A nanobody against a winged helix-turn-helix regulator

The target was a winged helix-turn-helix transcriptional regulator from Actinomycetes, or possibly one domain of it. All structures and binding outcomes described here were predicted by computation, and none was measured.

Target sequence: MIDPESAVPVYKQVARALRERIDDGRLQPGRPLPSELHLQQEFGVARDTVRRAIGHLAELGLVHTVPGRGTFVRAGHHVIDARPGMRVFARKASEAERARFDLSEGAFMLVAEAAGGEVEAWPAESAEVRIPE

Starting nanobody: QVQLQESGGGLVQPGGSLRLSCAASGRTDNIVYLSWFRQAPGKEREFVAVARAEDGRTFYADSVQGRFTVSRDDAKNTVYLQMNSLKPEDTAVYYCAIRRRVGPGLLVWYWGQGTQVTVSS

Co-folded model of the target and the binder:
Amino acid sequence: MIDPESAVPVYKQVARALRERIDDGRLQPGRPLPSELHLQQEFGVARDTVRRAIGHLAELGLVHTVPGRGTFVRAGHHVIDARPGMRVFARKASEAERARFDLSEGAFMLVAEAAGGEVEAWPAESAEVRIPE
Amino acid sequence: QVQLQESGGGLVQPGGSLRLSCAASGRTDNIVYLSWFRQAPGKEREFVAVARAEDGRTFYADSVQGRFTVSRDDAKNTVYLQMNSLKPEDTAVYYCAIRRRVGPGLLVWYWGQGTQVTVSS
């Protein structure tokens, strides 16, 4: 809930709400934020306030904007818990993945395929495979 | 280390219900979030539900809002997902996940192995 009477500026309150969604998994890395219009309607704030909030998140390294495609949640450190039967391998990131994750040309994805066929890919530069004791 | 074990998956008819359980063992201190995710074949893993450890607040994906309920039993270190009014599009592997604070400013996800839910006639 936005509280205009708070000592915390409104744009920081919006940024905090979005940060919580990133932290708890509602906004997943590599996925776009809701549109600026949606955020204006949801929070009951002006476009400039939404833009300031997004700018604040970008300064914190949590999101990045791709012209013509939107604002995306940045990849953070990711741990893949190894399981028996899992395959893990690297492949080059696609153009779309590079845009979504803000990766340089030549970047690699680390891919984990579970025994059930589920596949997860994460930028190799920020991924870790953990082998359980 | 944290070990997560899901159970309760299975085959169910449309409109039916299932209750998934996730038992956490090992290092269970400093848990911040307890979540369920799912992944259908050929699709990216998606968020389903989360309970915030601090105050017990819950949040749901739009696609399951009103049909699914996440709850927890701290005494048993167990999180549940009650799934009602199941639809074929709910068919997926469901993953239990927790996020622990393991250092200053460092939150790490721990994942279970998943349990299959299939909704079909």

Numbering runs sequentially along each chain and follows no antibody scheme. Residues belong to the nanobody unless marked as the target's.

The starting design sat against a helix end and the loop beyond it. Y33 in CDR1, V50 in CDR2 and W109 in CDR3 gathered around target D23, D24 and G25, while R99 hydrogen-bonded to the backbone of target D23. F37, F47 and F59 lay along the loop at target G25, R26 and Q28. In the framework, E44 formed salt bridges with target R31 and R100, and R45 with target E120. Y95, V108 and Y110 reached the target's strands.

1. For V50D+R52E, the predicted outcome was a large loss of affinity. V50 had rested against target D24, and R52 had grazed target E20. The variant could not be placed reliably, so its contacts were unknown. Two new carboxylates facing an acidic helix probably caused repulsion, although their effects could not be separated.

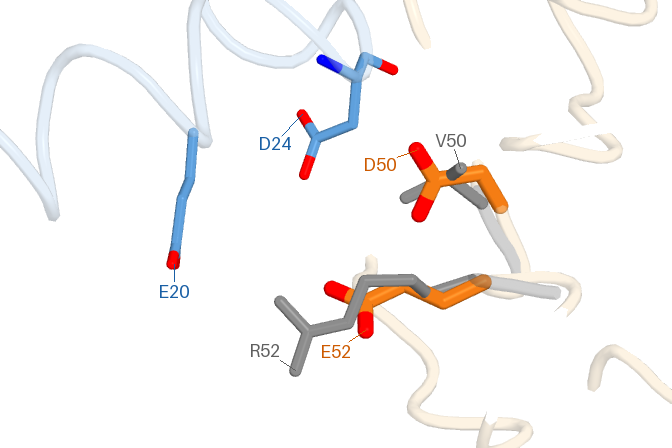
V50D+R52E beside target E20 and D24, with old side chains in gray, new ones in orange and target residues in blue. Throughout, dashed lines are the polar contacts of just the one model drawn; some don't hold up in repeat predictions, and the text doesn't count them.

2. Judged against the best design so far, still the starting one, F59Q+Y110W conferred little change in predicted binding. Q59 lay against target R26 as the phenylalanine had, and added a hydrogen bond to it. W110 took over the tyrosine's contact with target R130. Both contacts thus survived, but the extra bond brought no evident benefit, and the pair was not kept.

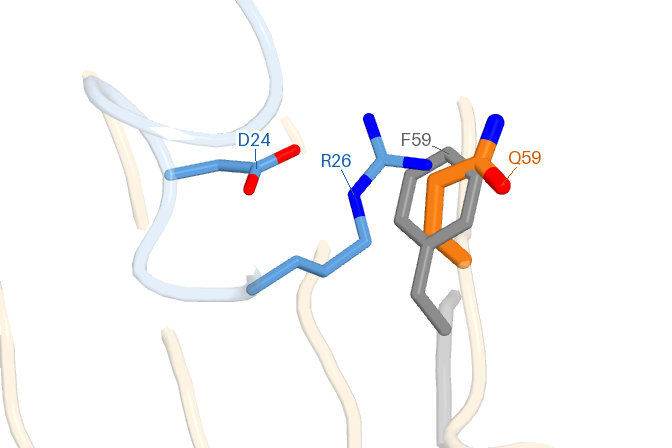
F59Q with target D24 and R26.

3. With Y33K+R52H, the binder was modelled as far looser than the best design so far. The substitutions removed the ring that covered target D23 and D24 and the arginine near target E20, and no dependable pose emerged. Lysine might seem suited to an acidic patch, but a flexible chain may be a poor replacement for a broad aromatic face. R52H could also have contributed.

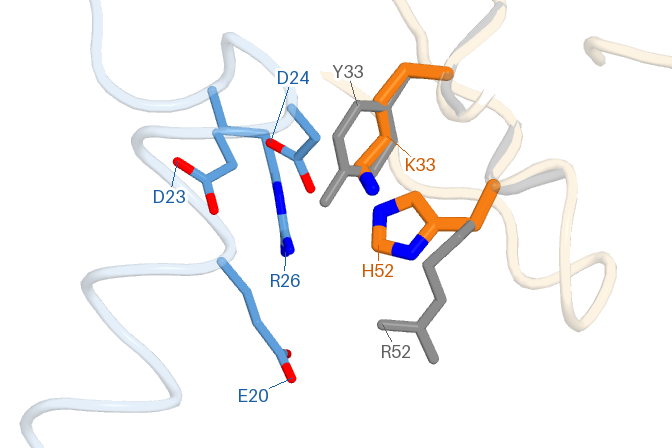
Y33K+R52H with target E20, D23, D24 and R26.

4. The predicted result of Y33R+Y110T was a loss of affinity. Y33 had lain on target D23 and D24, and Y110 on target R130, but where their replacements sat was uncertain. Again a design with positive charge at position 33 fared worse, possibly because aromatic packing had been given up at one or both sites.

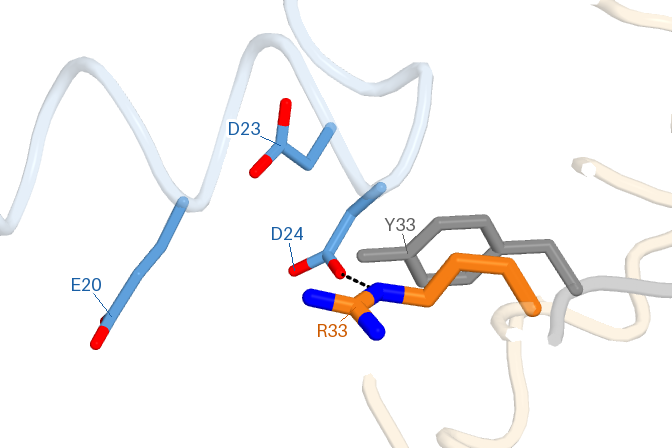
Y33R with target E20, D23 and D24.

5. Compared with the best design so far, W109R was predicted to confer greatly diminished binding. This CDR3 tryptophan had covered target D24 and G25, and the variant had no well-defined placement. Glycine leaves the backbone open to a flat ring, and the charge of arginine apparently could not make up for losing that fit.

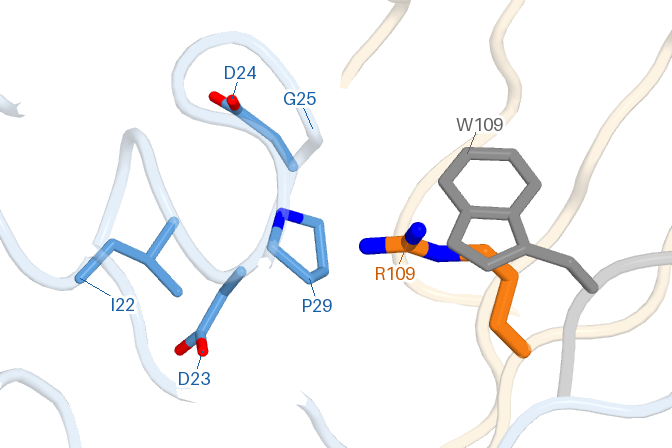
W109R with target D23, D24, G25 and their neighbours.

6. R101K+V108A gave a binder expected to be on par with the best design so far. Neither arginine nor lysine at position 101 held a steady contact. V108 had touched target V79, whereas A108 touched target H77, so one small contact seemed to have been traded for another. Neither substitution was retained.

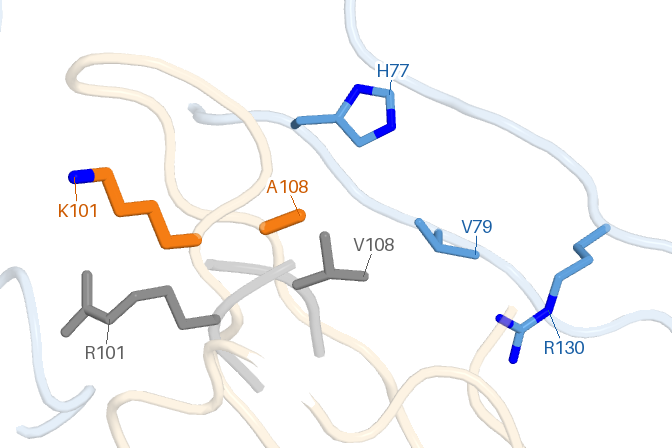
R101K+V108A with target H77, V79 and R130.

7. For L34M+A53R, the prediction was essentially no change in affinity. Position 34 in CDR1 and position 53 in CDR2 made no lasting contact before or after. Nearby, R52 gained a salt bridge with target D24 but also approached the positive target R26, and the two effects may have cancelled. The starting design remained in place.

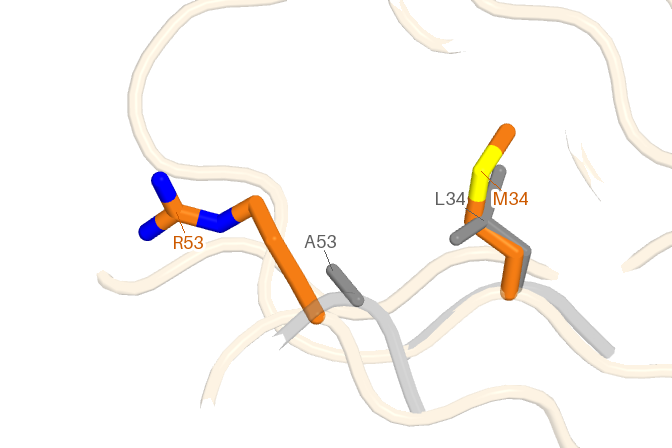
L34M+A53R, with no target residue near enough to be drawn.

8. Set against the best design so far, R99K left computed binding about the same. Lysine preserved the hydrogen bond from CDR3 to the backbone of target D23, although the pose shifted and Y95 lost its bond to target E118. Either long, positive donor appeared to suit this helix end, where backbone carbonyls are typically exposed. Arginine was kept.

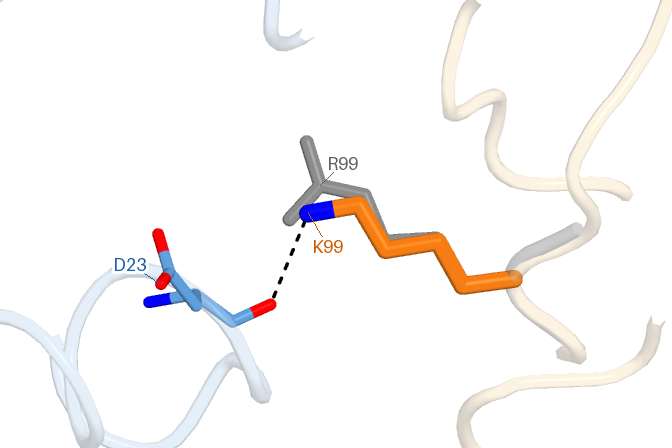
R99K with target D23.

9. With S35N+V108I, the binder was predicted to be tighter than the best design so far. S35 in CDR1 had only brushed target D24, whereas the longer asparagine hydrogen-bonded to its backbone. I108 lost the valine's contact with target V79, Y95 lost its bond to target E118, and R52 came near the like charge of target R26. The new backbone bond was the most plausible source of the gain, though neither substitution was tested alone. Both were carried forward.

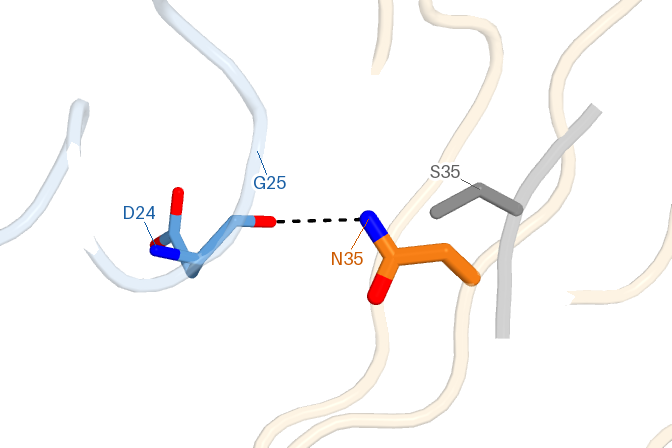
S35N with target D24 and G25.

10. The computed outcome of F59M+R99M was a large loss of affinity. F59 had leaned on target R26, and R99 had bonded to the backbone of target D23. The variant yielded no trustworthy pose. A methionine side chain offers neither the charge nor the donor that arginine and lysine share, which could explain the loss, but removal of the F59 ring may have added to it.

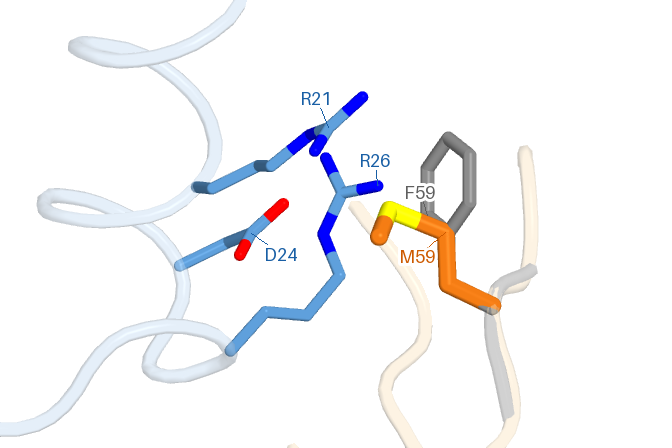
F59M with target R21, D24 and R26.

11. Judged against the best design so far, L34M+P104S conferred improved predicted binding. P104 in CDR3 had made no steady contact, but S104 lay against target E120 and hydrogen-bonded to it. M34 stayed out of the interface. As the pose shifted, R101 formed a salt bridge with target D81 and Y33 bonded to target R130, while R52 lost a bridge to target E20 and Q113 left target R83. Serine may have both supplied a donor and freed the loop to settle on the target's strands. L34M had brought no gain alongside A53R, which pointed toward P104S without proving it. Both were carried forward.

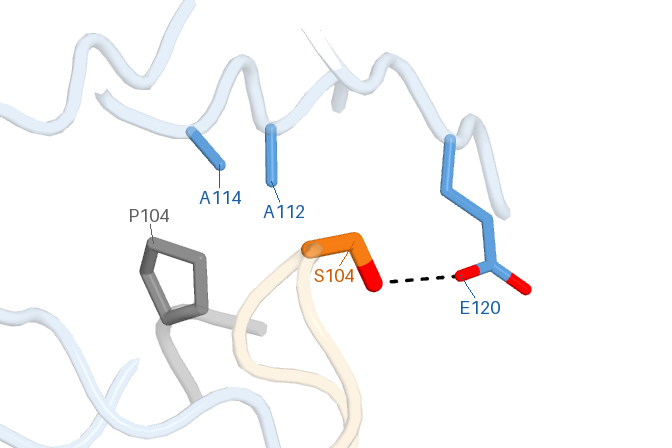
P104S with target A112, A114 and E120.

12. R99Y produced a binder modelled as far looser than the best design so far. The arginine that bonded to the backbone of target D23 was gone, and the complex could not be placed with confidence. Tyrosine can donate a hydrogen bond, but it is rigid and neutral. Together with the lysine and methionine designs, this suggested a need for a flexible, positive donor.

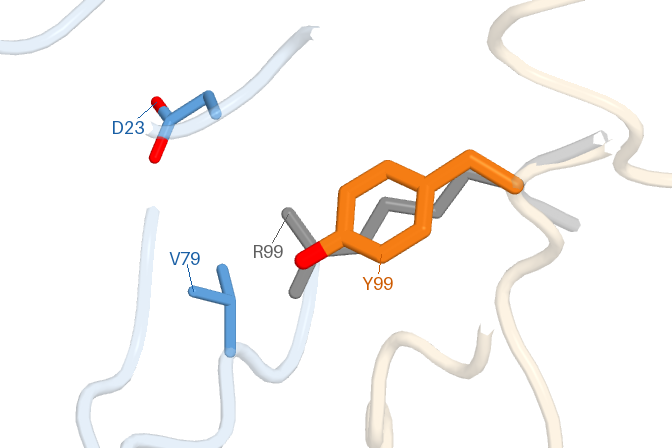
R99Y with target D23 and V79.

13. For Y33V+G105P, a loss of affinity was predicted. V33 still touched target D24 but lacked the tyrosine's contacts with target D23 and R130. G105 had shared a main-chain hydrogen bond with target D81, whereas proline, which has no amide hydrogen, made no steady contact. The binder shifted and R101 parted from target D81. New contacts, including a salt bridge from R45 to target E120, apparently did not compensate, and either substitution could have been responsible.

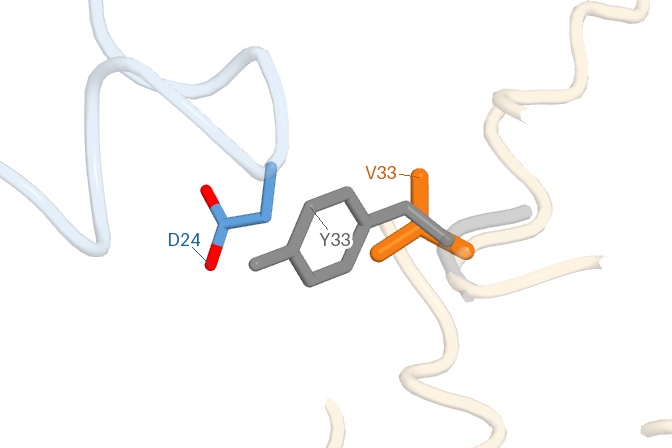
Y33V with target D24.

14. Relative to the best design so far, N35Y+F59W conferred greatly diminished binding in the prediction. N35 had bonded to the backbone of target D24, and F59 had rested on target R26. No reliable pose showed what replaced these contacts. Both side chains grew, and tyrosine may have crowded a space that fitted asparagine, though the tryptophan could not be cleared of a role.

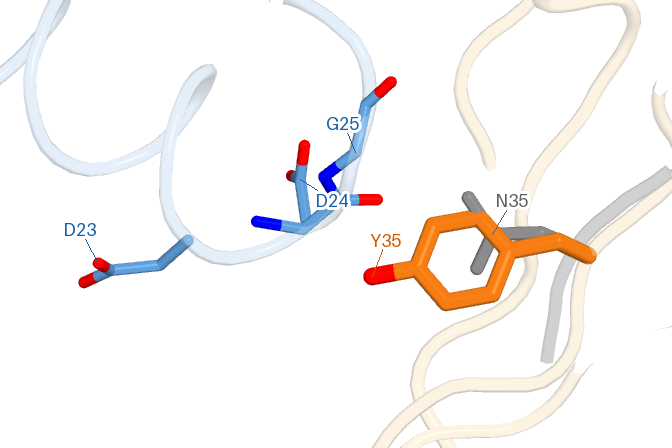
N35Y with target D23, D24 and G25.

15. With R52S, the binder was expected to be looser than the best design so far. R52 had formed a salt bridge with target D24, and the short serine held no contact. In the shifted pose, Y33 lost its bond to target R130 and R101 its bridge to target D81, while L107, I108 and Q113 found new packing. The attraction to the acidic helix thus seemed worth the cost of lying near target R26.

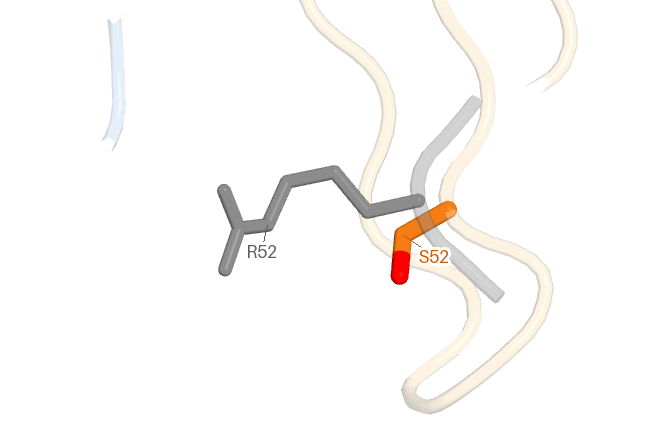
R52S, with no target residue near enough to be drawn.

16. The predicted outcome of G105I was a large loss of affinity. The main-chain bond to target D81 disappeared and the pose moved. R101 no longer lay against target D81 and Y33 lost its bond to target R130, although R52 gained a bridge to target E20. Isoleucine has the amide hydrogen that proline lacks, yet both lost the contact, so glycine's small size or conformational freedom was probably what allowed the close approach.

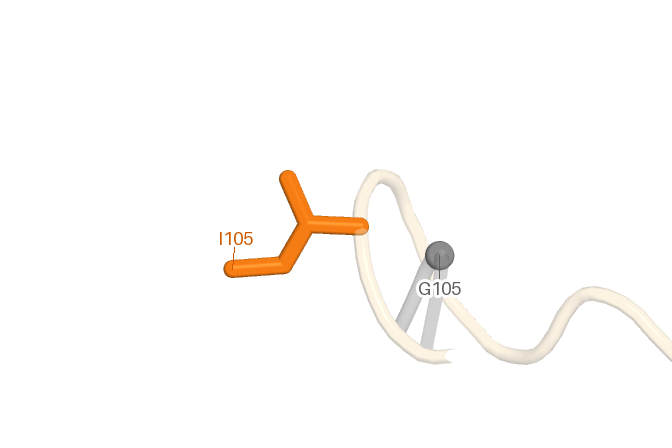
G105I, with no target residue near enough to be drawn.

17. Compared with the best design so far, R100Q was computed to confer improved binding. Neither side chain at this CDR3 position touched the target steadily, and the only new contact was a hydrogen bond from framework R45 to target Q28. The contacts did not clearly explain the gain, though removing a charge between R99 and R101 may have eased repulsion within the loop. The substitution was carried forward.

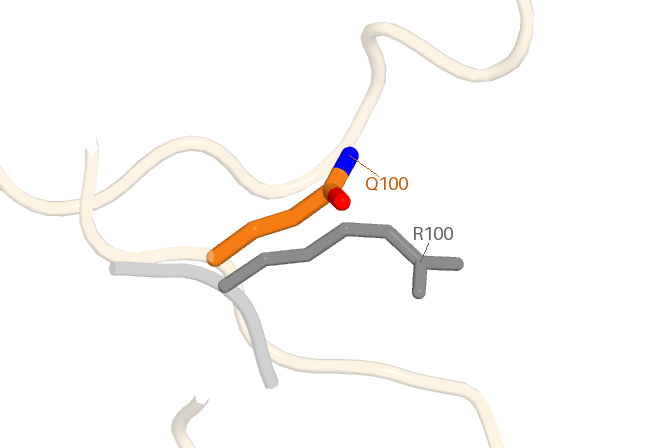
R100Q, with no target residue near enough to be drawn.

18. F59N+L107I gave a binder predicted to be far looser than the best design so far. N59 kept contact with target R26 and hydrogen-bonded to it. L107 had paired with the backbone of target V79 and lain against target V79 and D81, but I107 held none of these contacts. The pose shifted, bringing V2 and Y110 to target R130 and breaking the bridge from R52 to target D24. Since a similar amide at position 59 had been tolerated in design 2, β-branching at position 107 was the likelier cause, although it was not isolated.

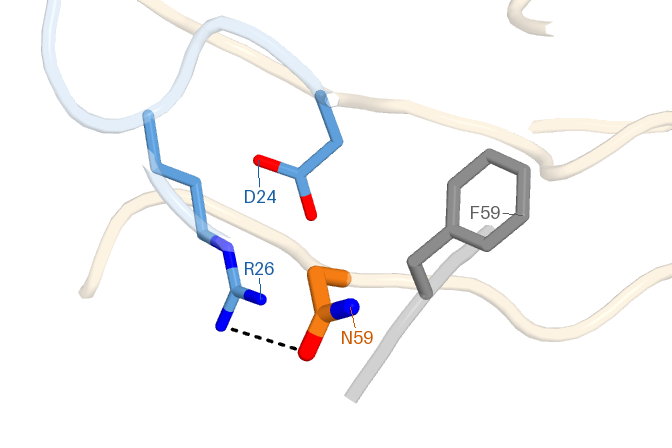
F59N with target D24 and R26.

The best design overall was design 17, which carried L34M+S35N+R100Q+P104S+V108I. It had a confidently modelled interface and was predicted to bind far better than the starting nanobody.

Final sequence: QVQLQESGGGLVQPGGSLRLSCAASGRTDNIVYMNWFRQAPGKEREFVAVARAEDGRTFYADSVQGRFTVSRDDAKNTVYLQMNSLKPEDTAVYYCAIRQRVGSGLLIWYWGQGTQVTVSS

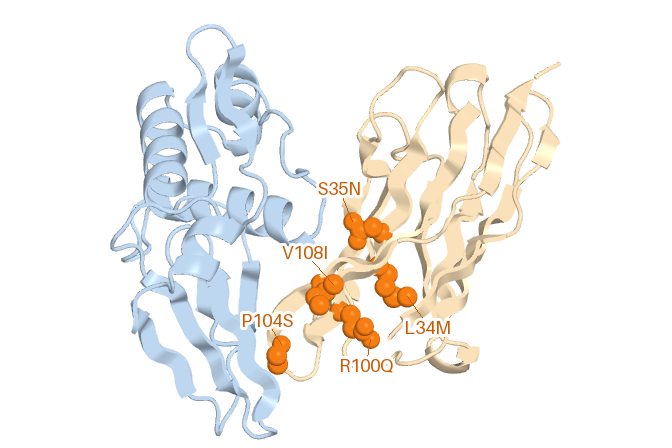
The whole final complex, with the target in pale blue, the nanobody in pale orange and the side chains that differ from the start as orange spheres.

The predictions favored a binder that held two surfaces together. Around target D23 to G25, they favored aromatic faces at Y33 and W109, a compact hydrogen-bonding side chain at N35, arginine at position 52, and arginine or lysine at position 99. F37, F47, V50 and F59 supplied packing along the adjoining loop, and E44 and R45 held target R31 and Q28.

On the target's strands, the favored arrangement had G105 and L107 pairing with the backbone of target D81 and V79. A small hydroxyl side chain at position 104 met target E120, R101 bridged to target D81, and L106 lay among target H78, I80 and W122.

The predictions disfavored acidic residues facing the acidic helix, positive charges in place of the central aromatic rings, and neutral residues at positions 52 and 99. They also went against bulk at position 35 and changes that disturbed the backbone pairing at 105 and 107. The evidence was firmest for R52, R99, G105 and W109, each of which was substituted on its own.